# Mutations at the interface of a nanobody and a RelE/ParE family toxin

The target, a bacterial type II toxin-antitoxin system RelE/ParE family toxin: MFCIFTAQAETDLESIADYIALDNPARALSFVQEIRERCRHIAHAPRGYPLAPEYGEDIRKLPFGNYLILYTLQADDIVILHIPHSARDLPVHS

The starting nanobody (VHH): QVQLQESGGGLVQAGGSLRLSCAASGNTFSSNSFGWYRQAPGKEREFVAAILSSGITGYADSVKGRFTISRDNAKNTVYLQMNSLKPEDTAVYYCASLSGGYWGQGTQVTVSS

Backbone model:
Amino acid sequence: MFCIFTAQAETDLESIADYIALDNPARALSFVQEIRERCRHIAHAPRGYPLAPEYGEDIRKLPFGNYLILYTLQADDIVILHIPHSARDLPVHS
Amino acid sequence: QVQLQESGGGLVQAGGSLRLSCAASGNTFSSNSFGWYRQAPGKEREFVAAILSSGITGYADSVKGRFTISRDNAKNTVYLQMNSLKPEDTAVYYCASLSGGYWGQGTQVTVSS
């Protein structure tokens, strides 16, 4: 089972790194690497995280710090869709 | 995809200067942020400098005022200008994307006293 990052998810990781680097450039890369590693661990229990219907059908959510990892399962792959910041990137209705 | 290749390392006397280059290949260089990291023998890899896609820069305290990171989007290249070099700057220098997806192979910098 592969962990695949969409173009949007890669853009989110770049934005996360840039945001952290404004205050703590030494921490930017290490934090993003922790997110990437956490995403790879989804393979241990792909359906073990809650469905998040507010983000779409068959989307699941995995909290990581102040971020929310949104993913879906496609065949035998884990597809990372979006990594919003919980305080800054809330859904439209909240 | 981004591939990174460092160059410009070598042997230099203390007080001297070197300029490192990190050539990137791929289709998204201008939208990426990059950093320089270094590792001396027996030590952990440490942050040296970063340059964001916006052009904002950041430095480790140990190199502020001596090192300058820059980028040339037309050449898909990140630079590290190292001035007033000290023996403690001796290390293998790596460039990497800040998103964590890509690392170079490293270039050796040796500063003799």

The site lay on helices between target residues E10 and R36. Initially, binder S33 hydrogen-bonded to target D18, while binder L52, I56 and S99 rested against target D18, L22 and E14, respectively. The S99 backbone also hydrogen-bonded to target R36. From the binder's framework, F47 covered target P25 and A26, and Y37 and W103 met target L29.

All structures and binding effects described here were computed, not measured. Numbering is sequential along each chain, and every mutation is in the binder.

## N32Y/S53R/I56V

In the starting design, N32 (CDR1) grazed target E14, S53 (CDR2) grazed target D18, and I56 (CDR2) lay against target L22. Predicted affinity increased with the three mutations, and this design became the running best. Y32 leaned on target E14 and R53 formed a salt bridge with target D18, while V56 kept no steady contact. Added packing and charge pairing plausibly outweighed that loss.

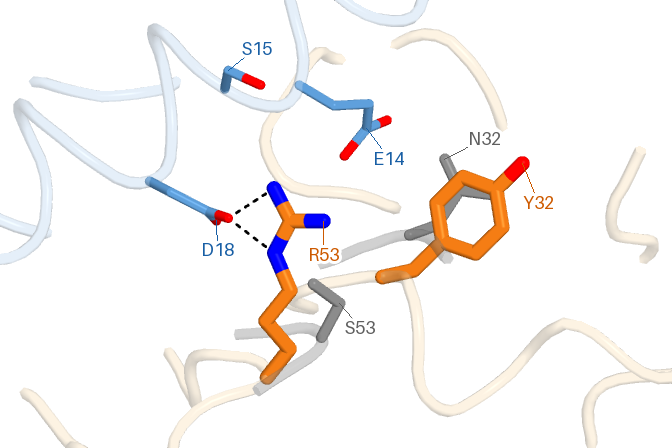
S53R and N32Y near target E14, S15 and D18, with old side chains gray, new ones orange and target residues blue. The close-ups each come from a single predicted structure, whose polar contacts are dashed; the description keeps to bonds found in a majority of the models.

## G101K

G101, in CDR3, only brushed target R36. The lysine variant strongly outperformed the running best in silico and replaced it. K101 lay against target E10, although binder L52 lost contact with target A21. A long, positive side chain probably suited this acidic spot.

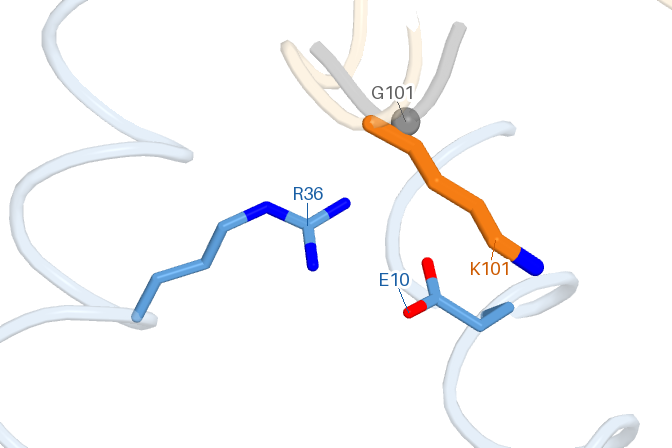
G101K with target E10 and R36.

## Y32L/L52K/K101W

Y32, L52 and K101 rested against target E14, L22 and E10, respectively. Replacing all three sharply decreased predicted affinity, and the design was dropped. It could not be placed reliably on the target, so contacts offered no explanation.

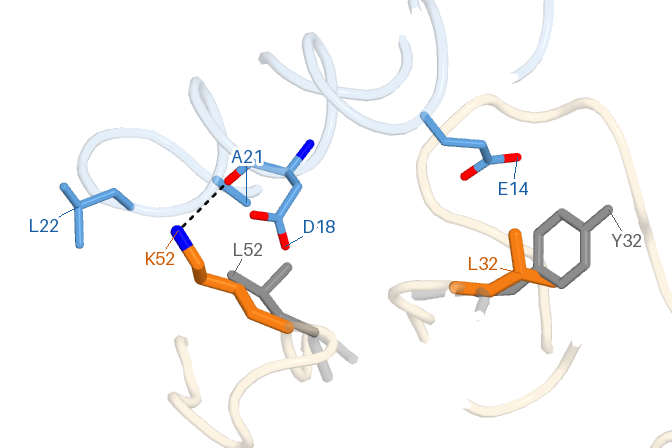
L52K and Y32L with target E14, D18, A21 and L22.

## Y32N

This reversion removed the ring lying against target E14. It was predicted to destabilize the complex, so tyrosine stayed. N32 scarcely reached E14, and binder S99 lost hydrogen bonds to target E14 and R36. A larger side chain here may have both covered the glutamate and steadied CDR3.

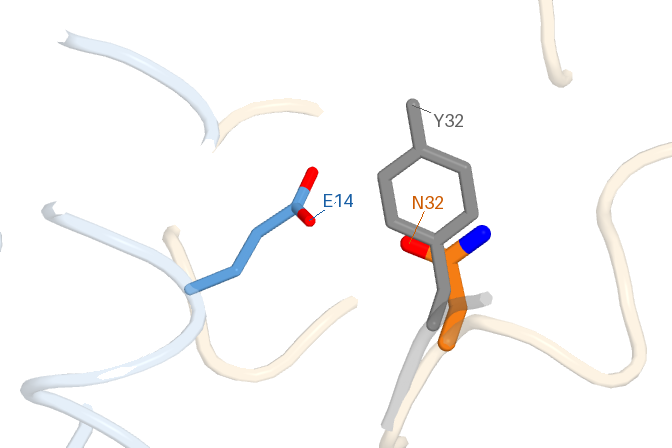
Y32N beside target E14.

## Y32M/A50P

Y32 contacted target E14, while A50, in CDR2, lay just within reach of target P25. The double mutant underperformed badly in silico and was discarded. No dependable binding pose emerged. Proline may have distorted the strand leading into CDR2, but its effect was not separated from that of methionine.

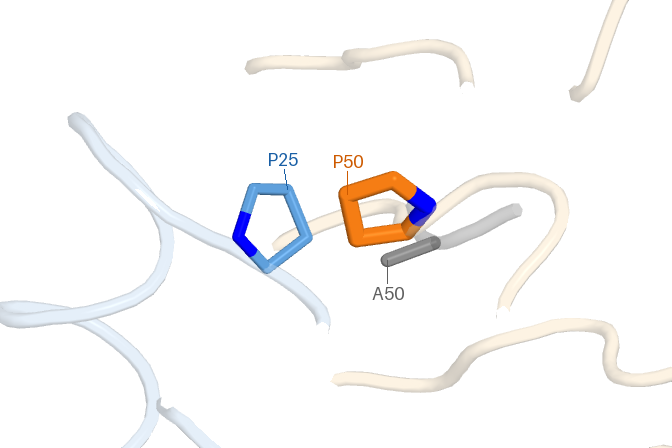
A50P beside target P25.

## Y32L/G58K

Y32 sat against target E14, and G58, in CDR2, made only glancing contact with target P25. Together the mutations were predicted to stabilize the complex, giving a new running best. L32 preserved the E14 contact. K58 lay along target L22 and P25 and hydrogen-bonded to the L22 backbone. Lysine's hydrocarbon stem and terminal amine could explain the gain, although neither mutation was tested alone.

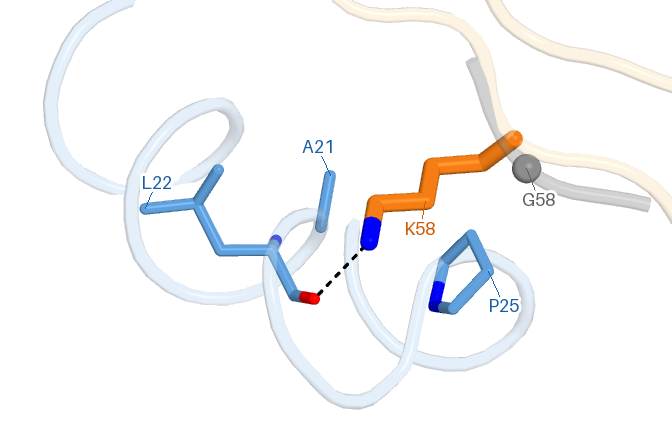
G58K with target A21, L22 and P25.

## L52D/L98V

L52 skimmed target D18, A21 and L22, and L98, in CDR3, rested on target A17. Predicted affinity decreased steeply, leaving the running best unchanged. The modelled pose was too uncertain to interpret, though an aspartate near target D18 would risk repulsion.

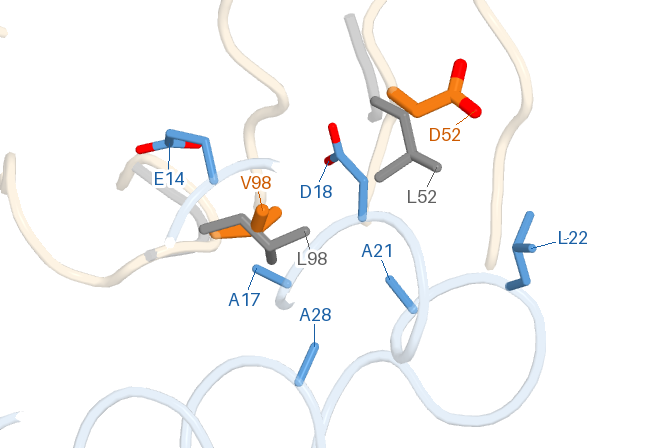
L98V and L52D with target A17, D18, A21 and L22.

## K101F

K101 lay against target E10. Phenylalanine in its place underperformed in silico and was not kept. The ring touched target F5, E10, L13 and R36. Binder Y102 gained a hydrogen bond to target E10, and the binder G100 backbone gained one to target R36, but binder S99 lost one to R36. Broader contact apparently did not make up for that loss and the missing positive charge.

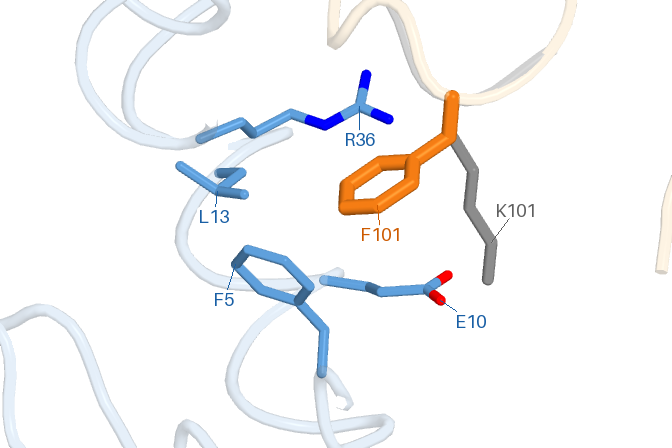
K101F among target F5, E10, L13 and R36.

## K101G

This reversion removed the side chain contacting target E10. Predicted affinity decreased, and lysine was retained. G101 merely brushed target R36, and binder R53 lost its hydrogen bond to the target E14 backbone. That both glycine and phenylalanine fell short suggested that position 101 benefited from charge as well as reach.

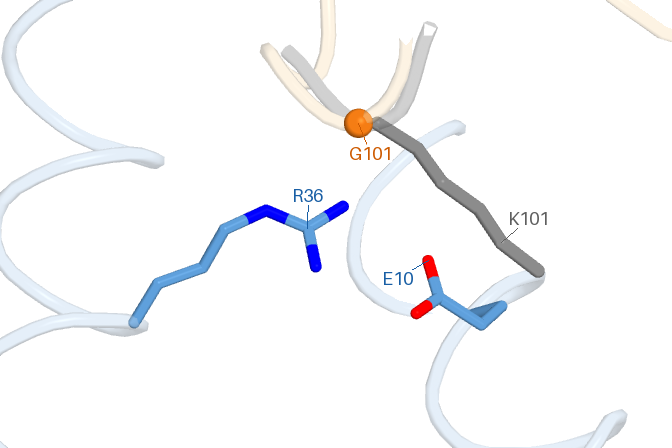
G101K reversed to glycine (K101G), with target E10 and R36.

## K58W/L98F

K58 contacted target L22 and P25 and bonded to the L22 backbone, while L98 rested on target A17. The two aromatic replacements were predicted to destabilize the complex severely and were rejected. No trustworthy pose was obtained. Either ring may have been too bulky.

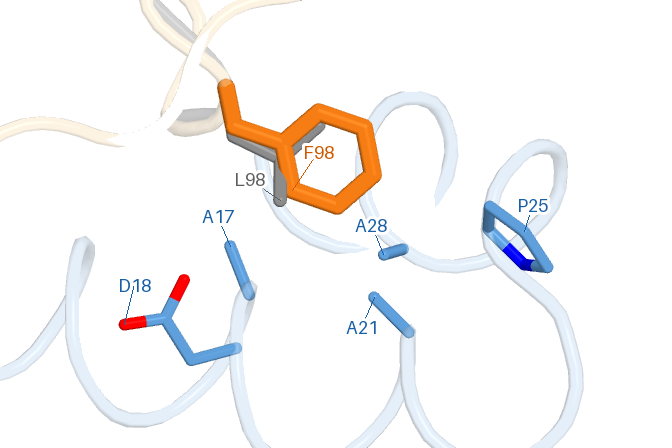
L98F with target A17, D18, A21, P25 and A28.

## S33I/K58N

Both original residues made hydrogen bonds, S33 to target D18 and K58 to the target L22 backbone. The variant fell far below the running best in silico and was set aside. Its placement was uncertain, but isoleucine cannot replace serine's hydroxyl, and asparagine lacks lysine's reach.

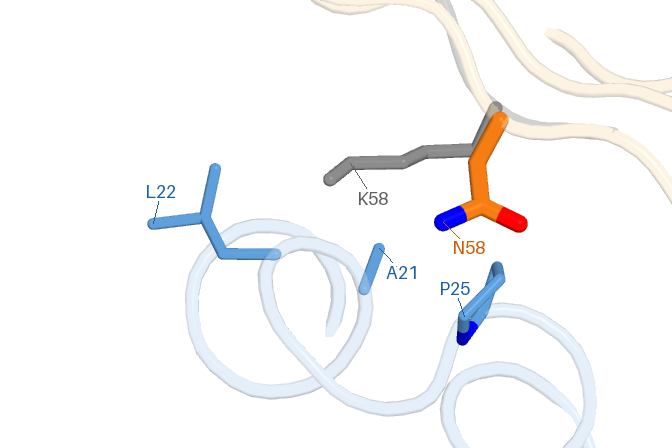
K58N laid onto the earlier design's pose, with target A21, L22 and P25.

## L32Y/S99P

L32 touched target E14. S99, in CDR3, nestled against target L13 and E14 and hydrogen-bonded to E14 and R36, also engaging the arginine through its backbone. A large decrease in predicted affinity ruled this design out. Y32 still met target E14, while P99 touched target E14 and V32 without hydrogen bonding. New salt bridges, from binder R53 to target E14 and binder K101 to target E10, did not compensate. Since tyrosine had been accommodated earlier, proline was the likelier cause.

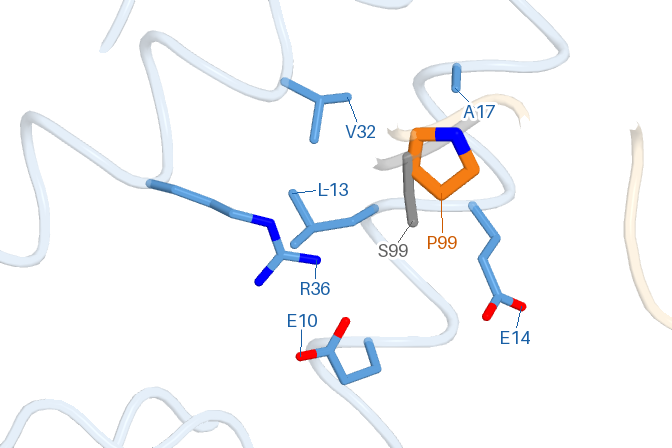
S99P with target L13, E14, V32 and R36.

## K58G/S99P

K58 engaged target L22 and P25, and S99 engaged target L13, E14 and R36. This pair underperformed by a wide margin in silico and was not carried forward. The complex could not be modelled with confidence, perhaps because hydrogen-bonding side chains were removed at both ends of the site.

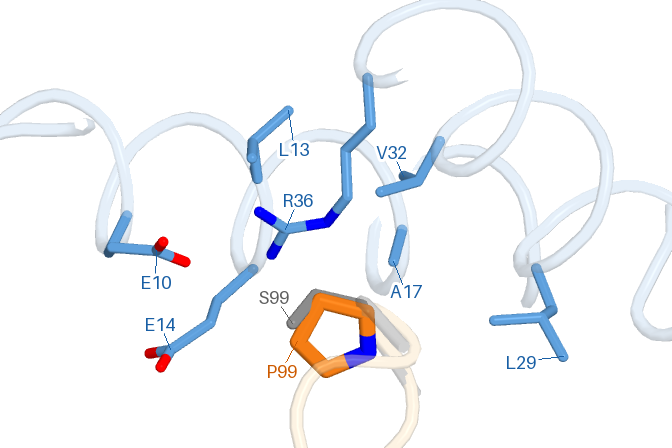
S99P with target L13, E14, L29 and R36.

## R53H/L98V/S99Y

R53 formed a salt bridge with target D18 and bonded to the target E14 backbone. L98 contacted target A17, and S99 linked target E14 and R36. The triple mutation was predicted to destabilize the complex greatly, so the running best stood. H53 made only a hydrogen bond to target D18, and V98 still reached target A17. Y99 touched target L13, E14 and V32 and bonded to E14, but not to R36. Losing the D18 charge pair and the R36 bonds probably outweighed a new salt bridge between binder K101 and target E10.

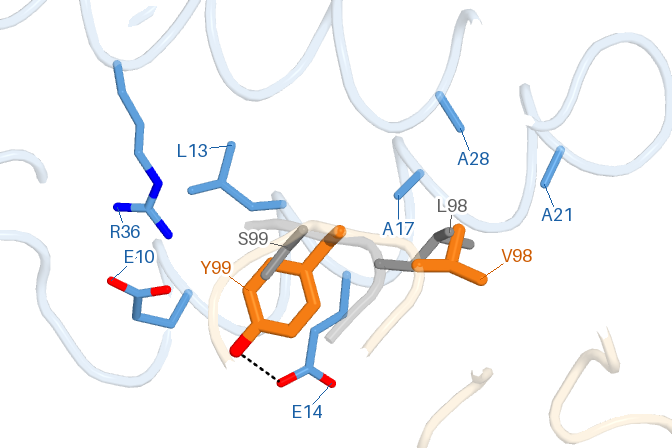
S99Y and L98V with target L13, E14, A17 and R36.

## G100Q

G100, in CDR3, lightly touched target L29 and R36. With glutamine, predicted affinity decreased markedly, and glycine was kept. Q100 contacted target L29, V32 and Q33 and bonded to the L29 backbone. Binder R53 traded its bond to the target E14 backbone for a salt bridge, and the binder S99 backbone gained a bond to E14. However, S99 lost a hydrogen bond to target R36, and binder W103 left target L29. The added side chain seemed to displace its neighbours.

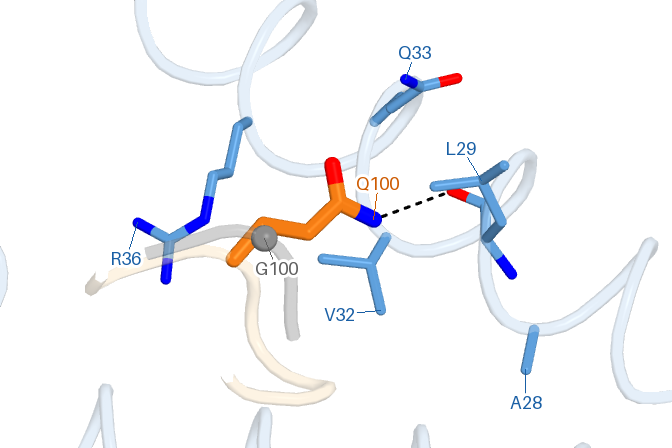
G100Q with target L29, V32, Q33 and R36.

## L32D/K58R

L32 lay against target E14, and K58 engaged target L22 and P25. The design underperformed the running best in silico and was not adopted. R58 reproduced lysine's contacts, whereas D32 put a negative charge near target E14. Binder R53 and S99 lost their hydrogen bonds to E14, and binder L98 lost contact with target A17. Repulsion from the aspartate was the more plausible cause.

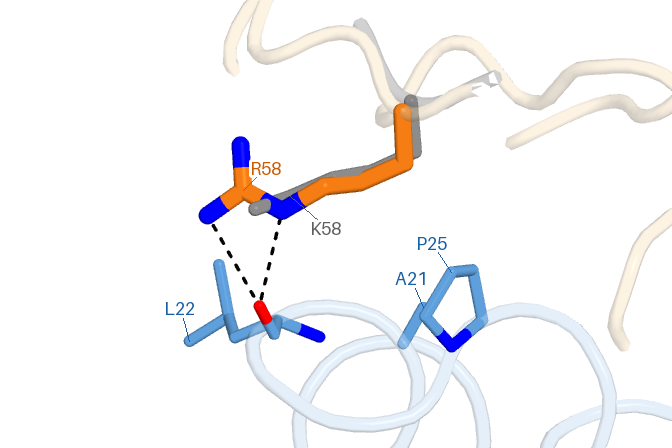
K58R with target A21, L22 and P25.

## L98Q/S99F

L98 rested on target A17, while S99 bonded to target E14 and R36. These mutations were predicted to destabilize the complex substantially and were discarded. Q98 hydrogen-bonded to target E14, and F99 spread over target A17, D18, A21, A28, L29 and V32. Binder L52 met target A21 and binder R53 traded its bond to the target E14 backbone for a salt bridge, but binder L32 lost contact with E14. The ring apparently rearranged the interface at the expense of serine's hydrogen bonds.

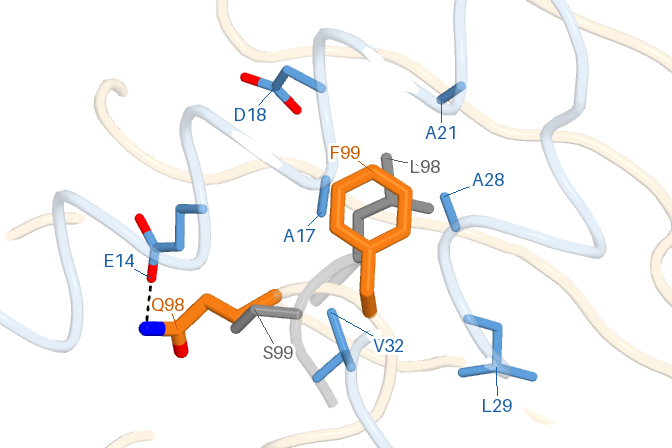
S99F and L98Q with target E14, A17, A21, L29 and V32.

## What the predictions favored

The best design overall came from the Y32L/G58K step and carried N32L/S53R/I56V/G58K/G101K relative to the start. It far outperformed the starting nanobody in silico, with a confidently modelled interface.

Its sequence: QVQLQESGGGLVQAGGSLRLSCAASGNTFSSLSFGWYRQAPGKEREFVAAILRSGVTKYADSVKGRFTISRDNAKNTVYLQMNSLKPEDTAVYYCASLSGKYWGQGTQVTVSS

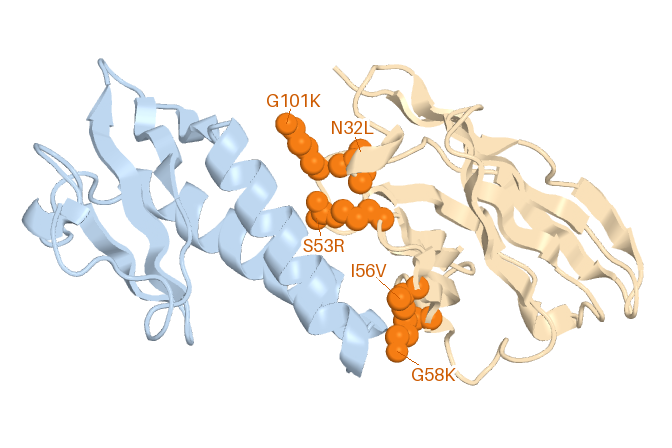
The final complex, with the target pale blue, the binder pale orange and side chains that differ from the start as orange spheres.

The predictions favored long, positive side chains facing the target's acidic residues: binder R53 at target D18 and binder K101 at target E10. Target E14 was best covered by leucine or tyrosine at binder position 32, and lysine at binder position 58 suited target L22 and P25. Binder L98 on target A17, and framework Y37, F47 and W103 on target P25, A26 and L29, supplied nonpolar contact.

Small residues were favored elsewhere in the binder: S33 bonding to target D18, S99 linking target E14 and R36, and glycine at position 100. Every design replacing S99 fared far worse, although each carried other mutations too. The predictions argued against acidic residues near target E14 or D18, proline at binder position 50 or 99, and added bulk at positions 98 to 101 other than the lysine, even where that bulk touched more of the target.